Interviewer: What is the target, and where is its site?

Designer: It is a plant protein containing an O-methyltransferase dimerisation domain. The site is mostly helical, with an acidic patch, a hydrophobic stretch and a group of arginines. Every structure and change in binding we discuss is computed rather than measured.

Interviewer: The target sequence is MNSTQIPPDEDEEDMLLAMQLIGLRIVPYAIKTAIELDLLEIIAKAGPLGTHLSPLDLASKVAARNPDAPMMIDRLLRLLSAYSVCTCKLVNDKEGKEFRIYGLGKAGRKLIKDEDRFSLASTLRFTNPKFEGDMWYE

Our first baseline, a helical minibinder of 81 residues, is MKRLSREQLKERFRRLWRRLLRSNGVDEQFVDEGAEDAVAALDAYVDESGEEDSDVAILTVTAELQFLIGDLVAESHEARQ

In silico complex, binder last:
């Protein structure tokens, strides 16, 4: 790059970086929500690997108190499908209306409890935030 | 405050969102539509909030639209099959 041409978009690249970093926090929140609502476990229990459930089915299986729960679940799992936590299929009912069904994705399989391995690891993750210091004691 | 005009802000946001969508793996056929949807959301946000800081508006609306990005990534994967 010649000194006579300072990129006029250096501020733009800084803004893009900030936009990307803000988006990084949304996926962890979405994962945490899916785990707290047991959505991945519900899919895993529903049948063999590759089983898909609708947002309505999922809402009926959680203790949802919000009447908008199916729509919120749909938006949540669609986001997580973009990151391989879930898989998403478009299907049609008999009248030709499209709706989405969700299965367990590659990353999602690591987030469900597995009595041989994962349940112990997930229990231990909550108890020691040692690297950031003991913010619970400050 | 003499910042960007509303049209200039929308043009800047459109340009940033095209880059954001591409960096997330959104297929080129969906990038323009996605950016226009994001611009419409920005326009409405500024009308309702009165936010005067262009950067704050851009970052706030981007945080609110993460599900739009996810939708477009999913559509991109479907289109490639």
């Amino acid at each position: 790059m010649n000194s006579t041409q300072i990129p006029p978009d250096e501020d733009e690249e800084d803004m893009l970086l900030a936009m990307q970093l803000i988006g990084l926090r949304i996926v962890p929140y979405a994962i945490k929500t899916a785990i707290e609502l047991d959505l991945l476990e519900i899919i895993a229990k529903a049948g063999p690997l590759g089983t898909h459930l609708s947002p309505l089915d999922l809402a009926s299986k959680v203790a949802a108190r919000n009447p908008d729960a199916p729509m919120m679940i749909d938006r949540l799992l669609r986001l997580l499908s973009a990151y391989s936590v879930c898989t998403c299929k478009l299907v049609n009912d008999k009248e030709g209306k499209e709706f989405r069904i969700y299965g367990l994705g590659k990353a999602g399989r690591k987030l469900i409890k597995d009595e041989d391995r994962f349940s112990l690891a997930s229990t231990l993750r909550f108890t020691n935030p040692k690297f950031e210091g003991d913010m619970w004691y400050e | 405050m003499k910042r960007l005009s509303r049209e200039q802000l929308k043009e800047r946001f459109r340009r940033l969102w095209r880059r954001l969508l591409r960096s997330n793996g959104v297929d080129e056929q969906f990038v323009d539509e996605g950016a226009e949807d994001a611009v419409a959301a920005l326009d409405a946000y500024v009308d309702e909030s009165g936010e005067e800081d262009s950067d704050v508006a851009i970052l706030t609306v981007t945080a609110e639209l993460q599900f739009l990005i996810g939708d477009l990534v999913a559509e991109s994967h479907e289109a490639r099959q």

Binder Val73, in helix 3, touches target Ala82. Does valine 73 to isoleucine make a better or a worse binder?

Designer: Neither; predicted binding stays comparable, and the baseline keeps valine. Isoleucine meets target Leu79 and Tyr83 instead, apparently an even trade of hydrophobic contacts.

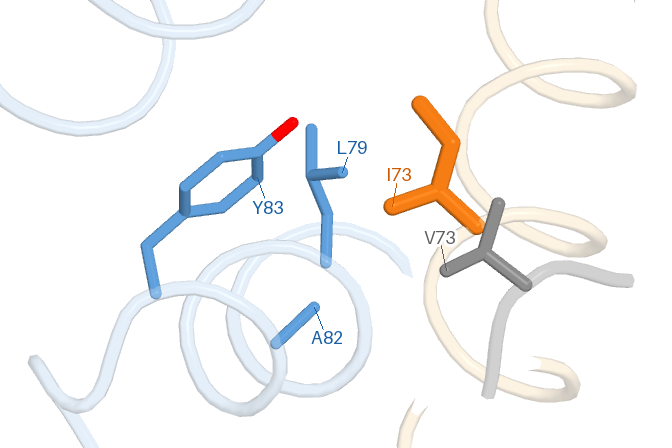
Valine 73 to isoleucine, with the old side chain gray, the new one orange, and target Leu79, Ala82 and Tyr83 blue. Only one of the repeated predictions is pictured each time, with dashes for its possible hydrogen bonds; the description keeps to bonds found in a majority of the models.

Interviewer: Binder Phe67, in helix 3, rests against target Arg75 and Leu79. Is phenylalanine 67 to lysine a help or a hindrance?

Designer: A predicted hindrance, and the candidate has no reliable placement on the target. Lysine probably suffers from bringing a positive charge near the target's arginines.

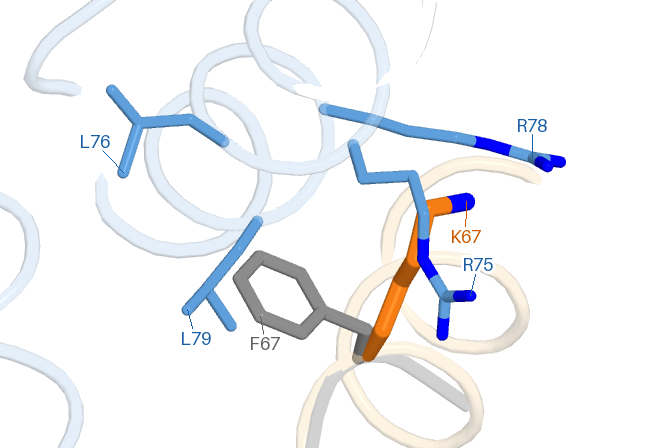
Phenylalanine 67 to lysine, overlaid on the earlier design's pose, with target Arg75, Arg78 and Leu79.

Interviewer: Binder Leu16, in helix 1, nestles among target Glu12, Met15, Leu16 and Met19. Does leucine 16 to arginine improve binding?

Designer: No, modelled binding is worse. The new contacts are uncertain, but a long, charged side chain likely fits poorly in these mostly nonpolar surroundings.

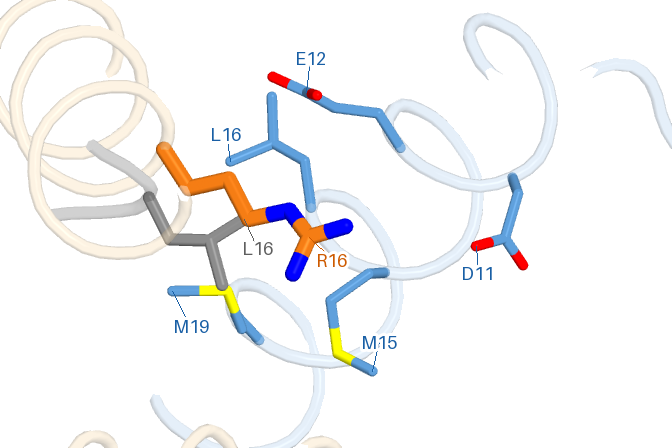
Leucine 16 to arginine, with target Glu12, Met15, Leu16 and Met19.

Interviewer: Back to binder Phe67, beside target Arg75 and Leu79. Does phenylalanine 67 to leucine improve affinity?

Designer: No, predicted affinity is steady, so phenylalanine stays. Leucine keeps only the Arg75 contact. Binder Asp71 switches its salt bridge from target Arg78 to Arg75, while binder Ala74 touches Arg78 and binder Glu78 pairs with its charge. The aromatic ring seems dispensable.

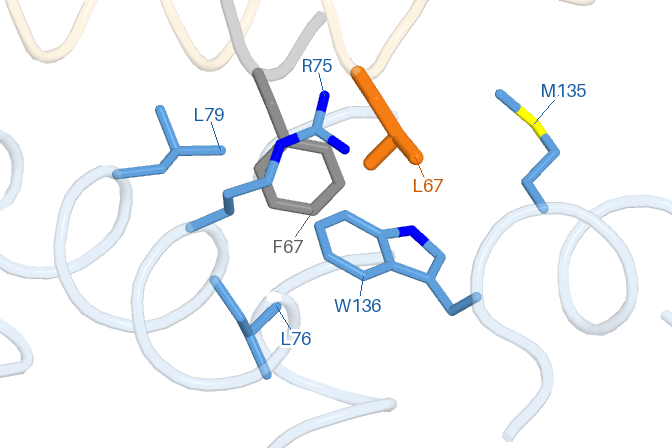
Phenylalanine 67 to leucine, with target Arg75, Leu76 and Leu79.

Interviewer: Binder Ala63, in helix 3, just grazes target Ile22 and Ile26. With alanine 63 to phenylalanine, is binding tightened or loosened?

Designer: Loosened, by the look of the prediction, with no clear bound arrangement. There may be too little room for a ring between the helices.

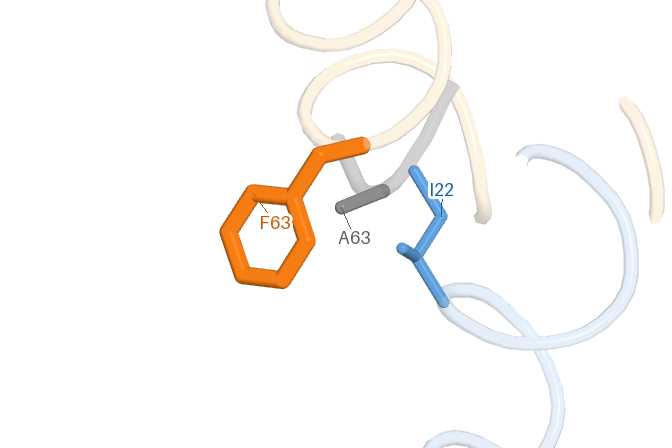
Alanine 63 to phenylalanine, with target Ile22.

Interviewer: Binder Leu16 again, against target Glu12, Met15, Leu16 and Met19. Which way does binding move with leucine 16 to isoleucine?

Designer: Computed binding stays flat, and leucine remains. Isoleucine reaches the same partners, suggesting that hydrophobic character matters more here than exact branching.

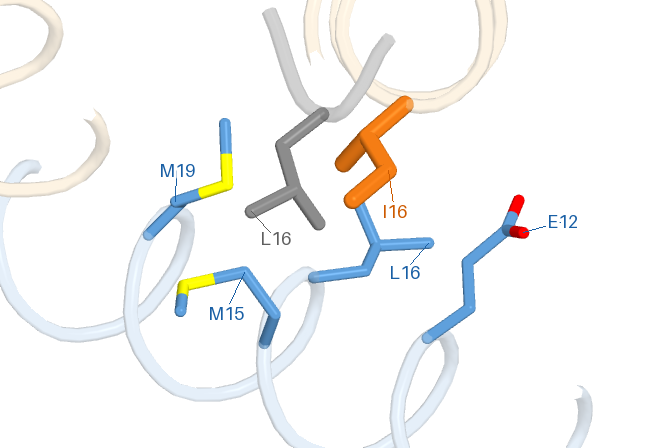
Leucine 16 to isoleucine, with target Glu12, Met15, Leu16 and Met19.

Interviewer: Binder Glu75, in helix 3, forms a salt bridge with target Arg78. Is the binder better or worse with glutamate 75 to aspartate?

Designer: Better, as predicted, and the edit enters the baseline. Aspartate keeps that bridge. Being one carbon shorter, it may lose less freedom of movement when the charges pair, though the contacts alone don't explain the gain.

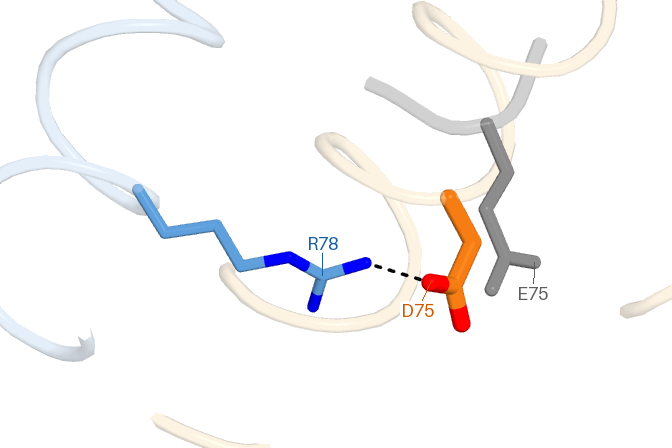
Glutamate 75 to aspartate, with target Arg78.

Interviewer: Binder Leu20, in helix 1, lies against target Leu16, Met19 and Gln20. What is your verdict on leucine 20 to lysine?

Designer: A hindrance to modelled binding. The candidate finds no dependable position, plausibly because burying lysine's charge against leucine and methionine means stripping away its water.

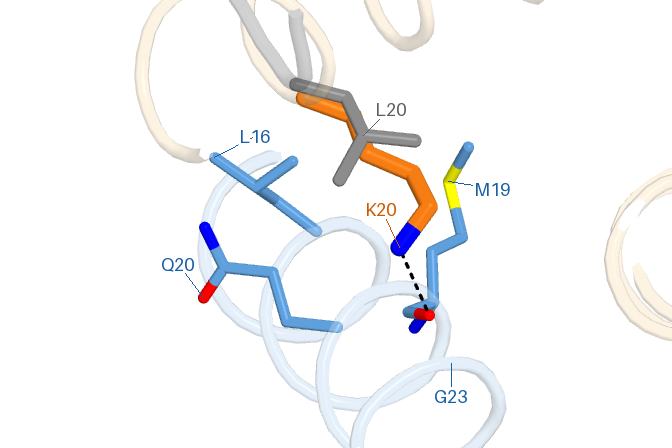
Leucine 20 to lysine, with target Leu16, Met19 and Gln20.

Interviewer: Binder Leu59, in helix 3, covers target Met15, Ala18, Met19 and Ile22. Does leucine 59 to valine improve binding?

Designer: No, it is predicted to be roughly neutral, so leucine stays. The smaller valine reaches only Met15, and the contacts don't explain why that costs so little.

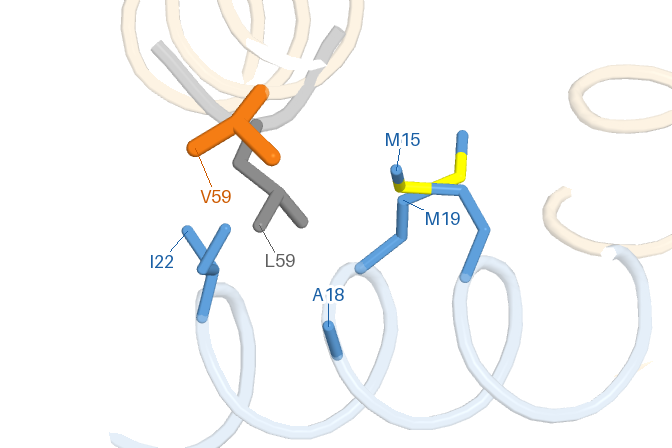
Leucine 59 to valine, with target Met15, Ala18, Met19 and Ile22.

Interviewer: Binder Val73 sits against target Ala82. Does valine 73 to leucine raise affinity?

Designer: No, computed affinity drops, although leucine keeps Ala82 and adds target Tyr83. Perhaps its shape fits less well than valine or isoleucine, which branch nearer the backbone. Extra contact need not mean a better fit.

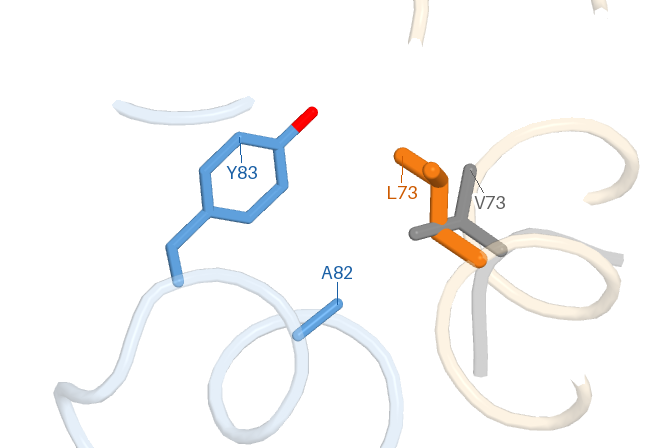
Valine 73 to leucine, with target Ala82 and Tyr83.

Interviewer: In this baseline, binder Phe67 contacts target Ile26 and Arg75. Does phenylalanine 67 to proline tighten or loosen binding?

Designer: Seemingly neither in the prediction, and the baseline stands. Proline only brushes Arg75. Binder Gln66 loses target Ile26, while binder His77 gains a hydrogen bond to the backbone of target Ser81, which may compensate. Proline usually disrupts helices, so this tolerance is surprising, but it fits the idea that lysine's problem here is charge.

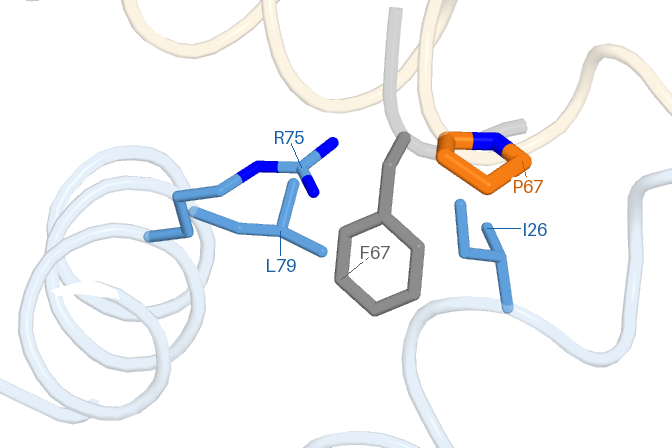
Phenylalanine 67 to proline, with target Ile26, Arg75 and Leu79.

Interviewer: Binder Gln66, in helix 3, leans on target Ile26. Where does binding go with glutamine 66 to serine?

Designer: Downward, in the prediction, with no well-defined complex. Serine may be too short to cover the target surface as glutamine does. Losing Ile26 is probably not the whole reason, since the proline candidate tolerates that.

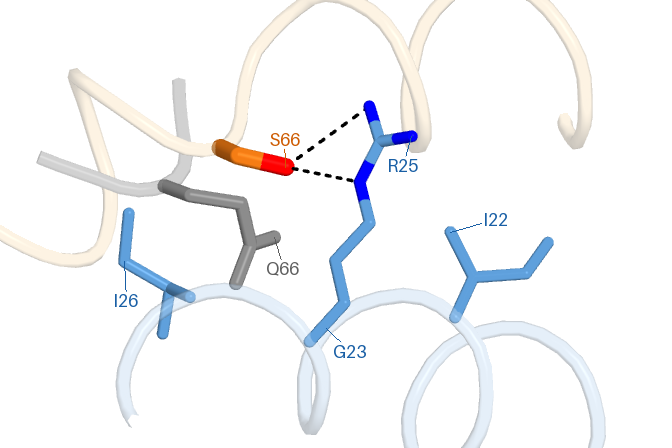
Glutamine 66 to serine, with target Ile22, Gly23 and Ile26.

Interviewer: Binder Ala74, in helix 3, touches target Arg78. Does alanine 74 to tryptophan give a better or a worse binder?

Designer: A far worse one is predicted, and its placement is unresolved. The bulky ring likely crowds Arg78 and could disturb the salt bridges around it.

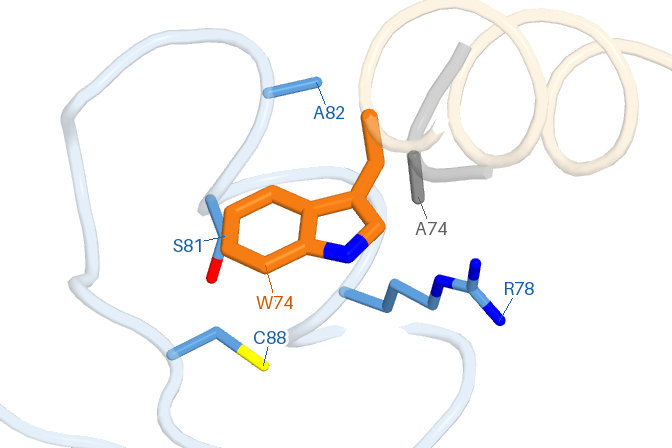
Alanine 74 to tryptophan, with target Arg78, Ser81 and Ala82.

Interviewer: Binder Asn24, in helix 1, has only glancing contact with target Tyr83. Does asparagine 24 to tryptophan help or hinder?

Designer: It helps predicted binding greatly and joins Asp75 in the baseline. Tryptophan lies over target Gly23 and Ile26, where glycine's lack of a side chain probably leaves room for a broad ring. Binder Ile69 also gains contact with target Ile26, and binder Val73 with target Leu79. This packing seems to outweigh a new close approach between like charges, binder Asp55 and target Asp11.

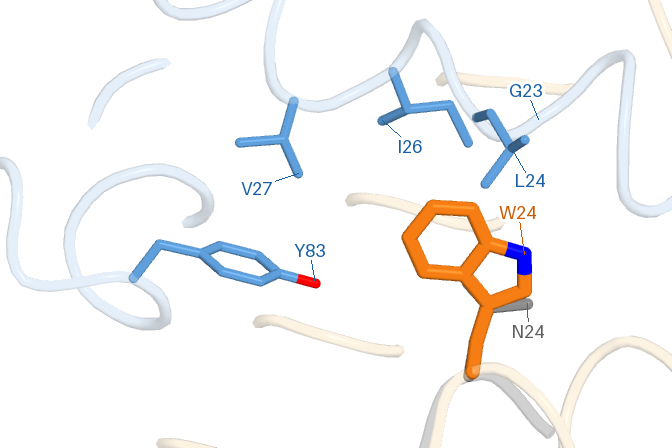
Asparagine 24 to tryptophan, with target Gly23, Ile26 and Tyr83.

Interviewer: Binder Val73 now meets target Leu79 and Tyr83. On this baseline, does valine 73 to isoleucine improve binding?

Designer: Yes, modelled binding improves, and the edit is carried forward. Isoleucine keeps both partners, while binder Trp24 shifts from target Ile26 to Leu24. The same edit is neutral in the starting design, so the intervening edits may seat the binder where the extra carbon becomes useful.

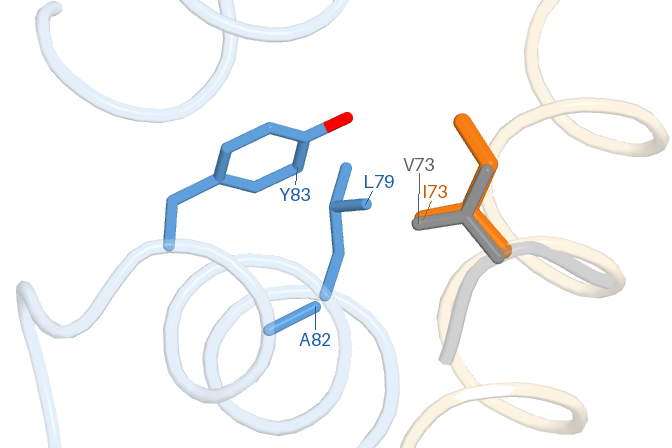
Valine 73 to isoleucine, with target Leu79, Ala82 and Tyr83.

Interviewer: Binder Leu59 now touches target Met15, Ala18 and Ile22. Does leucine 59 to isoleucine improve affinity?

Designer: No, expected affinity holds steady, and leucine stays. Isoleucine retains Met15 and Ile22 but loses Ala18. Together with valine, it suggests this position accepts various branched hydrophobic side chains.

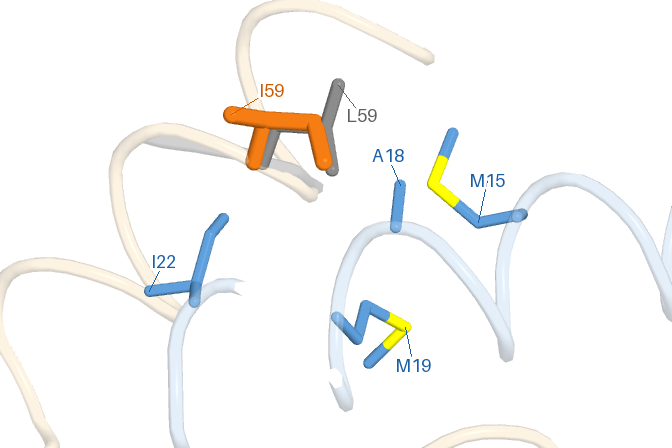
Leucine 59 to isoleucine, with target Met15, Ala18 and Ile22.

Interviewer: Binder Asp43, in helix 2, makes no lasting contact with the target. Is binding tighter or looser with aspartate 43 to glutamate?

Designer: Seemingly neither, as computed, so aspartate stays. Glutamate keeps the charge and also stays clear of the target, which probably explains the result. Binder Phe67 loses its contact with target Arg75 at no evident cost.

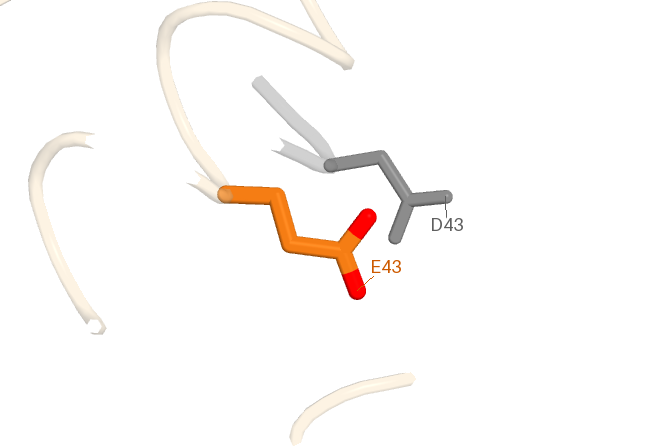
Aspartate 43 to glutamate, with no target residue near enough to be drawn.

Interviewer: Which design is best overall?

Designer: The one combining glutamate 75 to aspartate, asparagine 24 to tryptophan and valine 73 to isoleucine. It is predicted to bind far better than the start, with a confidently modelled interface.

Its sequence is MKRLSREQLKERFRRLWRRLLRSWGVDEQFVDEGAEDAVAALDAYVDESGEEDSDVAILTVTAELQFLIGDLIADSHEARQ

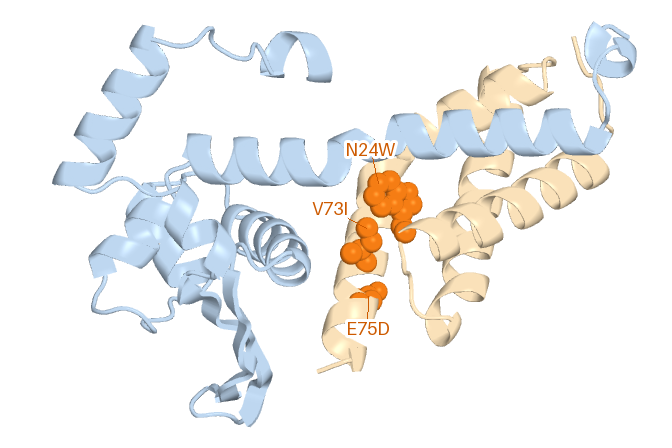
The whole final complex, with the target pale blue, the binder pale orange, and the changed side chains Trp24, Ile73 and Asp75 as orange spheres.

Interviewer: What does this target want from a binder?

Designer: The predictions favor a hydrophobic face built from helices 1 and 3. Binder Leu16, Leu20, Ile58 and Leu59 cover the patch around target Met15 and Met19, with some freedom of shape at positions 16 and 59. They favor tryptophan at binder position 24, over target Gly23 and Leu24, and glutamine over serine at 66, beside target Ile22 and Ile26. With Trp24 and Asp75 in place, isoleucine suits position 73, against target Leu79 and Tyr83.

Opposite charges flank that face. Binder Lys2, Arg12, Arg15 and Arg19 meet the target's acidic Asp11, Glu12 and Glu13. Binder Asp71, Asp75 and Glu78 meet the target's Arg75, Arg78 and Arg100, with aspartate preferred to glutamate at binder position 75.

The predictions argue against positive charge at binder positions 16, 20 and the otherwise tolerant 67, against leucine at 73, and against large rings in place of the alanines at 63 and especially 74. They favor added bulk only where the target appears to leave room for it.